The target is the RNA polymerase sigma-54 factor RpoN from Bacillales, possibly a single domain of it.

Target sequence: MDDFHCVEAALAGDDGALKTLHDRYVDHIFQYAYMSANNYHDAEEITQDVFLKMARALHTFRGDSSFKTWLFKISRHCVIDYYKKK

Starting minibinder sequence: MIKAYPDEEKKTYTVEVDGRKYTVTEEEASKEINGIPLKPEEIARLALKLLILVFEKQVEMRKKDTGDLEAIARNQARVEQAKEALKKL

The predicted pose of the binder on its target:
Amino acid sequence: MDDFHCVEAALAGDDGALKTLHDRYVDHIFQYAYMSANNYHDAEEITQDVFLKMARALHTFRGDSSFKTWLFKISRHCVIDYYKKK
Amino acid sequence: MIKAYPDEEKKTYTVEVDGRKYTVTEEEASKEINGIPLKPEEIARLALKLLILVFEKQVEMRKKDTGDLEAIARNQARVEQAKEALKKL
């Protein structure tokens, strides 16, 4: 199932689709956060923030870009916010 | 500490992670951009379900990578707190 259909299913309450989206991206997001923060704990916190923001915005994903591109824009914003609060 | 709570007067739902607040308004939830409109509590439910997955993964990774027992216990407690918050939604 592609990412767009996983998003639709997750919004309709399919927990398996939500898990699929999480499992596909969590390691990549953590790696990005770790490379950015160079701190294991902070990378964990950034990763949590990414998925919280993902959940808040998931219903707005329009498919104008790949889901990966969309999610990594959120990830970049989370890293910027992390440095603003540092 | 993971919390989730409504504000019935403002018609919002807040998910809180160790004092950091992520508030969802009815206006944000109902935004109509090729998406499925959701209520604030439905978005809070998605957030809690995702947090559980993230915390469980972080426990798994800590067991493999650092063995940091305090970090493991902290994230295990966060899983239980998020599950409890989800039940109250």

All structures and effects on binding described here are a model's predictions, plausible but unmeasured.

## Candidate 1

The binder mutations are Arg20 to Tyr and Met61 to Gln. Arg20 forms salt bridges with target Glu45 and Asp49, while Met61 grazes target Tyr40.

Computed binding holds level, so the starting sequence remains the working design. Tyr20 rests against target Lys85, and Gln61 still grazes Tyr40. The salt bridges appear dispensable.

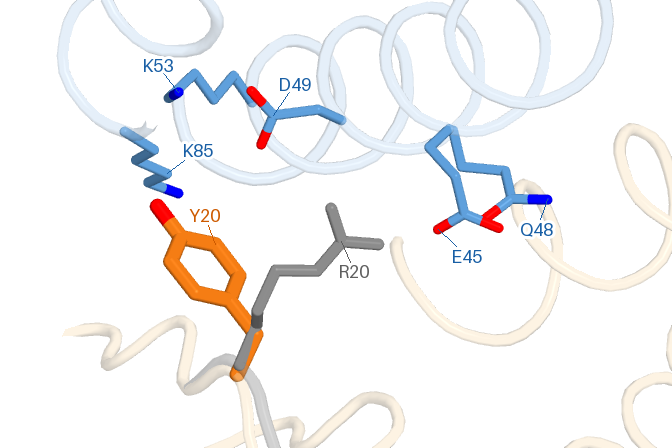
Arg20 to Tyr near target Glu45, Asp49 and Lys85, with the old side chain gray, the new one orange and target residues blue. The close-ups each come from a single predicted structure, whose polar contacts are dashed; the text follows the consensus of the predictions, so the two can differ.

## Candidate 2

Lys49, salt-bridged to target Asp15, becomes Arg. Gln58, which packs against target Glu44 and Gln48 and hydrogen-bonds to the former's backbone and to the latter, becomes Met.

The candidate is inferior by the score and is dropped. Arg49 keeps the salt bridge, whereas Met58 only packs against target Glu44 and Thr47. Losing the glutamine's hydrogen bonds is the likelier cause.

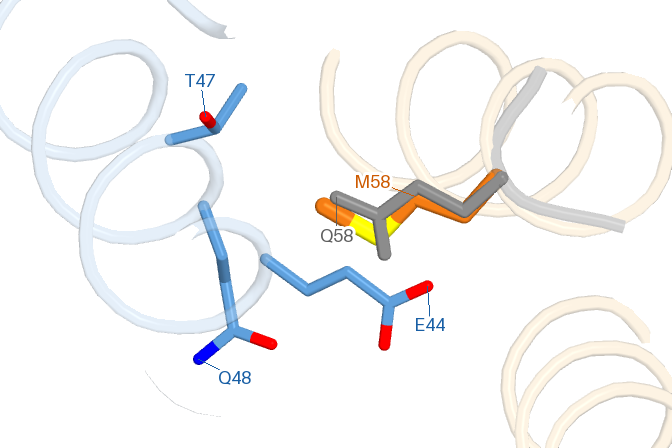
Gln58 to Met, with target Glu44, Thr47 and Gln48.

## Candidate 3

Tyr22 to Ile accompanies Ile33 to Phe. Tyr22 hydrogen-bonds to target Asp49 and packs against Leu52; Ile33, in a loop, touches target Arg62.

The score is comparable, and neither mutation is kept. Ile22 touches target Leu52 and Arg56, and Phe33 reaches target Phe4, His59, Phe61 and Arg62. Wider packing may merely offset the lost hydrogen bond.

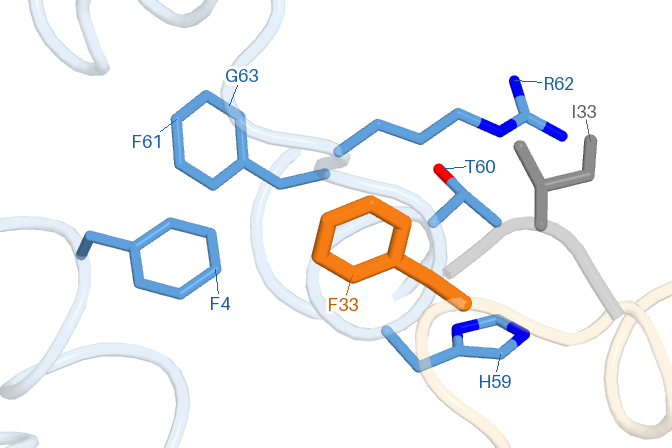
Ile33 to Phe, with target Phe4, His59, Phe61 and Arg62.

## Candidate 4

Tyr22 to Phe removes the hydroxyl bonded to target Asp49. Leu46 to Phe replaces a second-helix residue lying against target Leu18 and Ala55.

Computed binding barely moves, and the working design stands. Phe22 retains target Leu52, while Phe46 meets target Ala10, Leu11 and Ala55. The hydroxyl seems optional, and one nonpolar patch apparently substitutes for another.

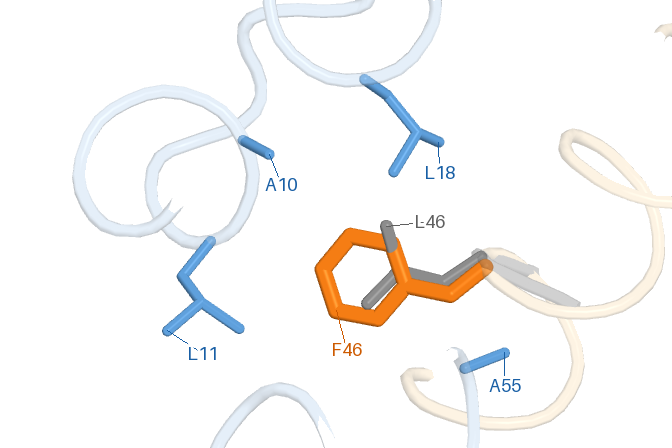
Leu46 to Phe, with target Ala10, Leu11, Leu18 and Ala55.

## Candidate 5

Val17, which brushes target Gln48 and Leu52, becomes Ile. Binder Arg62, which packs against target Tyr40 and pairs with Glu44, becomes Lys.

Computed binding goes down, and the pair is discarded. Ile17 packs against target Leu52. Lys62 keeps the salt bridge, but it and binder Thr66 no longer rest on Tyr40, suggesting that charge alone is insufficient here.

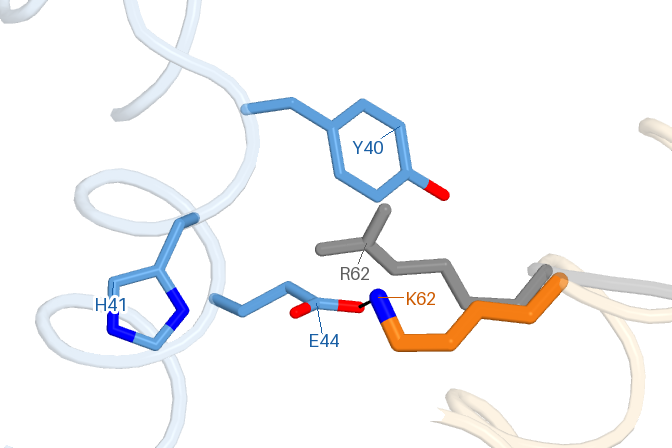
Arg62 to Lys, with target Tyr40, His41 and Glu44.

## Candidate 6

Val54 to Thr is combined with Gln58 to Asp. Val54 lies against target Gln48 and Phe51; Gln58 bonds to target Glu44 and Gln48.

This combination is inferior by the score and is set aside. Thr54 trades its packing for hydrogen bonding to target His22, and Asp58 loses its bonds while placing negative charge beside Glu44. Either change could be responsible.

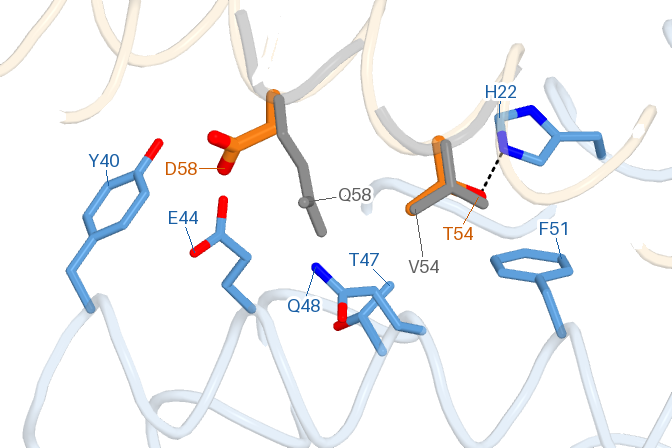
Val54 to Thr and Gln58 to Asp, with target His22, Glu44, Gln48 and Phe51.

## Candidate 7

The mutations are Gln58 to Arg and Arg62 to Ile. Both original residues engage target Glu44, with Gln58 also holding target Gln48 and Arg62 covering target Tyr40.

Computed binding goes down, so neither is retained. Arg58 pairs with Glu44 and touches target Phe30, but Ile62 hardly reaches the target. The relocated salt bridge probably cannot replace the contacts with Gln48 and Tyr40.

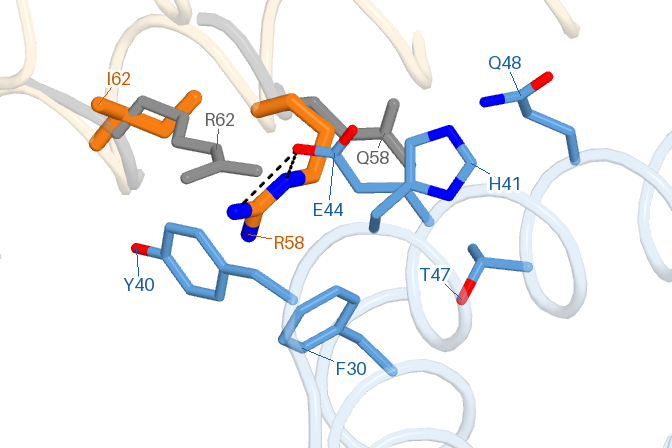
Gln58 to Arg and Arg62 to Ile, with target Phe30, Tyr40, Glu44 and Gln48.

## Candidate 8

Leu46, against target Leu18 and Ala55, becomes Gln. Phe55, against target Gln48, becomes Asp.

By the score the candidate is inferior, and it is abandoned. Gln46 keeps Leu18 and bonds to the backbone of target Ala10. Asp55 sits near the like-charged target Glu44, and binder Gln58 loses its hydrogen bonds. Repulsion and reduced nonpolar packing may both contribute.

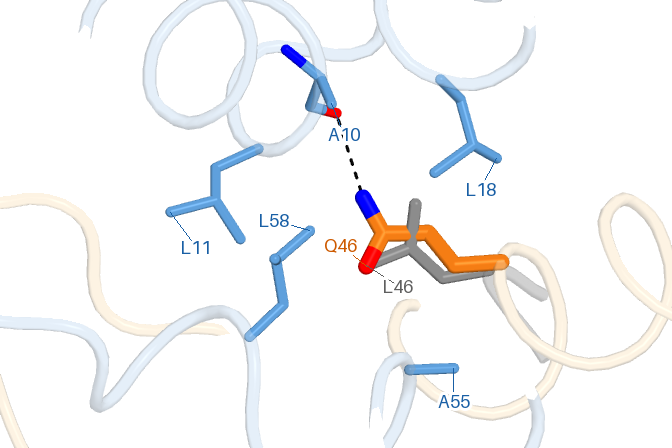
Leu46 to Gln, with target Ala10, Leu18 and Ala55.

## Candidate 9

Asn34 to Thr alters a loop residue skimming target Phe61 and Arg62. Arg62 to Tyr replaces the binder's contact with target Tyr40 and Glu44.

Computed binding is essentially unchanged, as is the working design. Thr34 touches target Leu11. Tyr62 packs against Tyr40 and Glu44 and hydrogen-bonds to the latter, so a polar aromatic can apparently stand in for arginine.

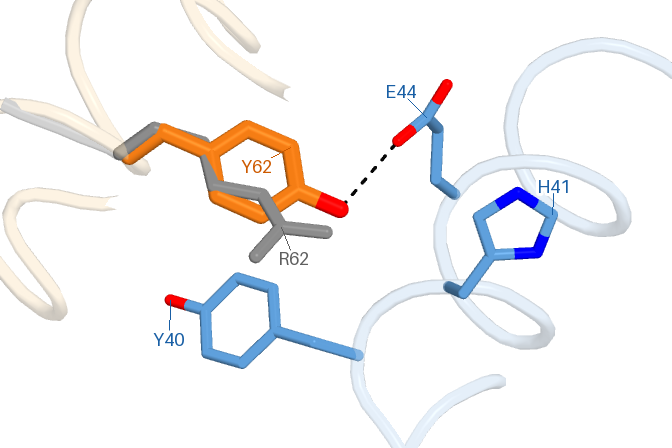
Arg62 to Tyr, with target Tyr40, His41 and Glu44.

## Candidate 10

Val17 to Leu is paired with Leu51 to Ala. Val17 brushes target Gln48 and Leu52, and Leu51 packs against Leu52.

The score is similar, and the pair is not adopted. Leu17 now packs against both target residues as Ala51 withdraws, so one side chain may compensate for the other.

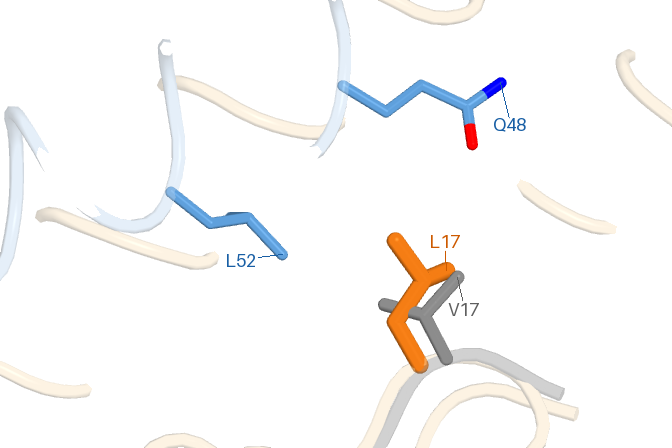
Val17 to Leu, with target Gln48 and Leu52.

## Candidate 11

Glu32, a loop residue without steady target contact, becomes Ser. Ala47, on the second helix and barely reaching target Leu52 and Ala55, becomes Met.

Computed binding goes up, and this becomes the working design. Ser32 only grazes target His59, but Met47 packs against target Leu52, Ala55 and Arg56. A long, flexible, nonpolar side chain plausibly fills space that alanine leaves empty, although its effect is not isolated.

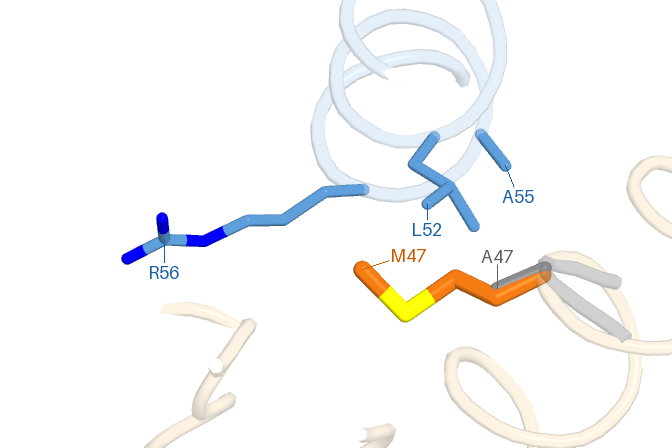
Ala47 to Met, with target Leu52, Ala55 and Arg56.

## Candidate 12

Glu28 to Asp shortens a residue with a backbone hydrogen bond to target His59. Lys57 to Glu reverses a charge that pairs with target Asp27 from a side chain lying along His22 and Val26.

Computed binding stays level, and neither is kept. The backbone bond and the packing survive, though Glu57 now faces a like charge. Packing may matter more here than the salt bridge.

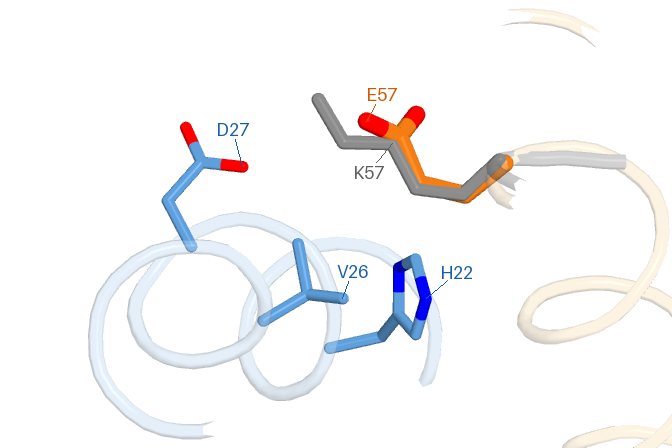
Lys57 to Glu, with target His22, Val26 and Asp27.

## Candidate 13

Asn34, now without steady target contact, becomes Asp. Met61, which in the working design packs against target Phe30, becomes Gln.

The score shows no real difference, so the working design stays. Asp34 lies near target Glu8, and Gln61 only skims target Asp27 and Tyr40. The contacts do not explain why these unfavorable-looking changes are tolerated.

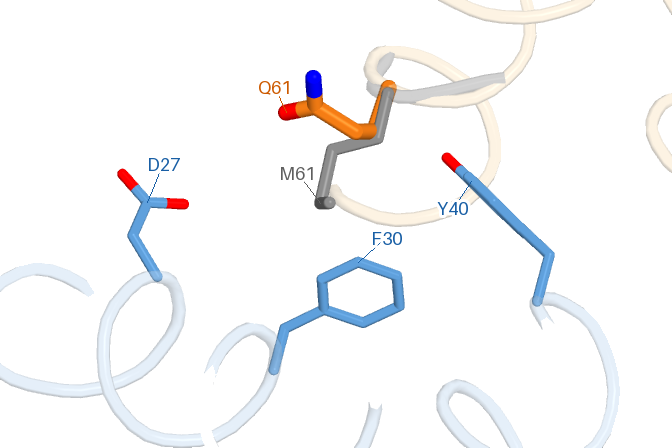
Met61 to Gln, with target Asp27, Phe30 and Tyr40.

## Candidate 14

Asn34 to Thr and Met61 to Leu revisit the free loop position and the contact with target Phe30.

Computed binding is again steady, and both are left behind. Thr34 finds no lasting partner, and Leu61 merely brushes target Tyr40. The Phe30 contact seems to contribute little.

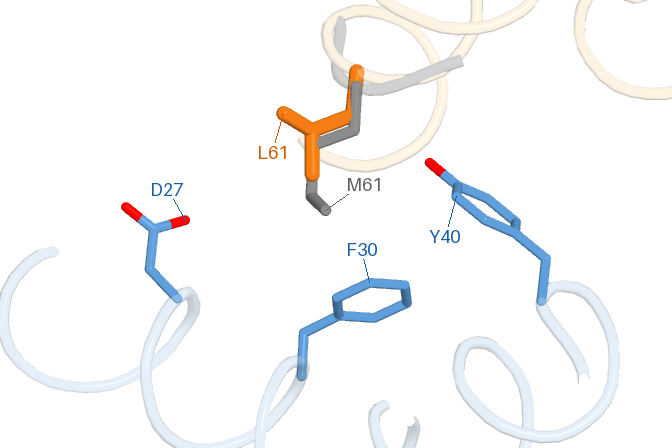
Met61 to Leu, with target Asp27, Phe30 and Tyr40.

## Candidate 15

Ile33, which touches target Arg62, becomes Ala. Binder Arg62, against target Tyr40 and Glu44, becomes Tyr.

The candidate is superior by the score and becomes the working design. Ala33 forms a backbone-to-backbone hydrogen bond with target His59 and packs against target Thr60 and Arg62. Tyr62 packs against target Tyr40, His41 and Glu44 and bonds to the last two, while binder Asp68 and Arg74 also bond to His41.

The smaller alanine may let the loop settle closer. Since Tyr62 brings no gain in candidate 9, the improvement may come from Ala33 or depend on the combination with it and the earlier mutations.

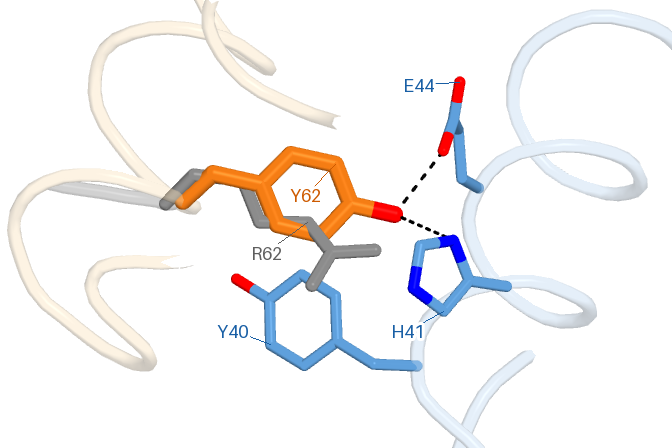
Arg62 to Tyr, with target Tyr40, His41 and Glu44.

## Candidate 16

Leu50, nestled among target Leu18, His22, Phe51, Met54 and Ala55, becomes Ala. Leu53, against target Lys19 and His22, becomes Phe.

Computed binding is about the same, and the pair is not retained. Ala50 loses most of its packing, while Phe53 extends to Leu18 and makes a backbone hydrogen bond with His22. The ring may partly make up for the missing leucine.

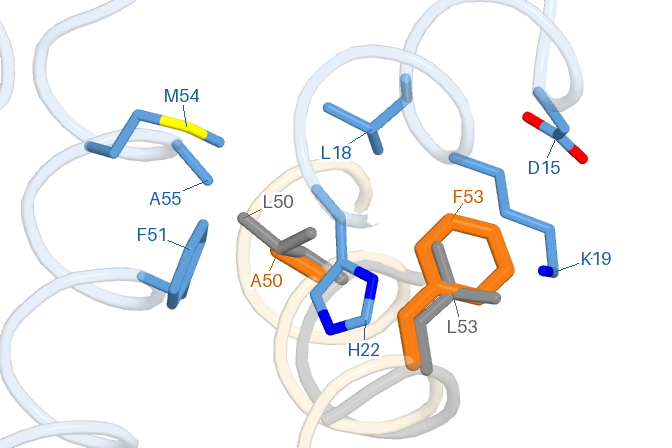
Leu50 to Ala and Leu53 to Phe, with target Leu18, Lys19, His22 and Phe51.

## What the predictions favor

The best design is candidate 15, carrying Glu32 to Ser, Ile33 to Ala, Ala47 to Met and Arg62 to Tyr. It is far superior to the start by the score, and its interface is predicted with confidence.

Final sequence: MIKAYPDEEKKTYTVEVDGRKYTVTEEEASKSANGIPLKPEEIARLMLKLLILVFEKQVEMYKKDTGDLEAIARNQARVEQAKEALKKL

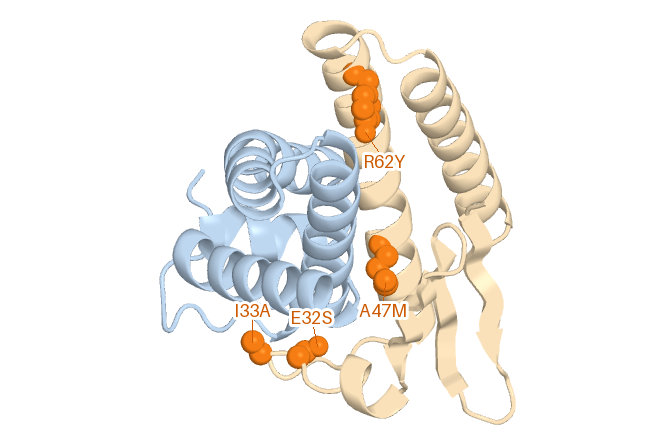
The final complex, with the target pale blue, the binder pale orange and side chains that differ from the start as orange spheres.

The binder's second helix carries most of the modelled interface. The predictions favor nonpolar side chains at binder positions 46, 47, 50, 51, 53 and 54, covering the target surface around Leu18, His22, Phe51, Leu52 and Ala55. Methionine suits position 47, and shrinking one residue is tolerated in pairs that enlarge another.

Farther along, they favor Gln58 bonding to target Glu44 and Gln48, since every candidate replacing it is inferior, though always with a second mutation. Binder position 62 suits a large side chain that both covers target Tyr40 and bonds to Glu44, such as arginine or tyrosine. Alanine at binder position 33 suits a close backbone approach to target His59.

Binder positions 20, 22, 34, 57 and 61 appear permissive. The changes to avoid, each inferred from paired mutations, are acidic residues at 55 or 58 near target Glu44, polar replacements at 46 or 54, and side chains at 62 that give up target Tyr40.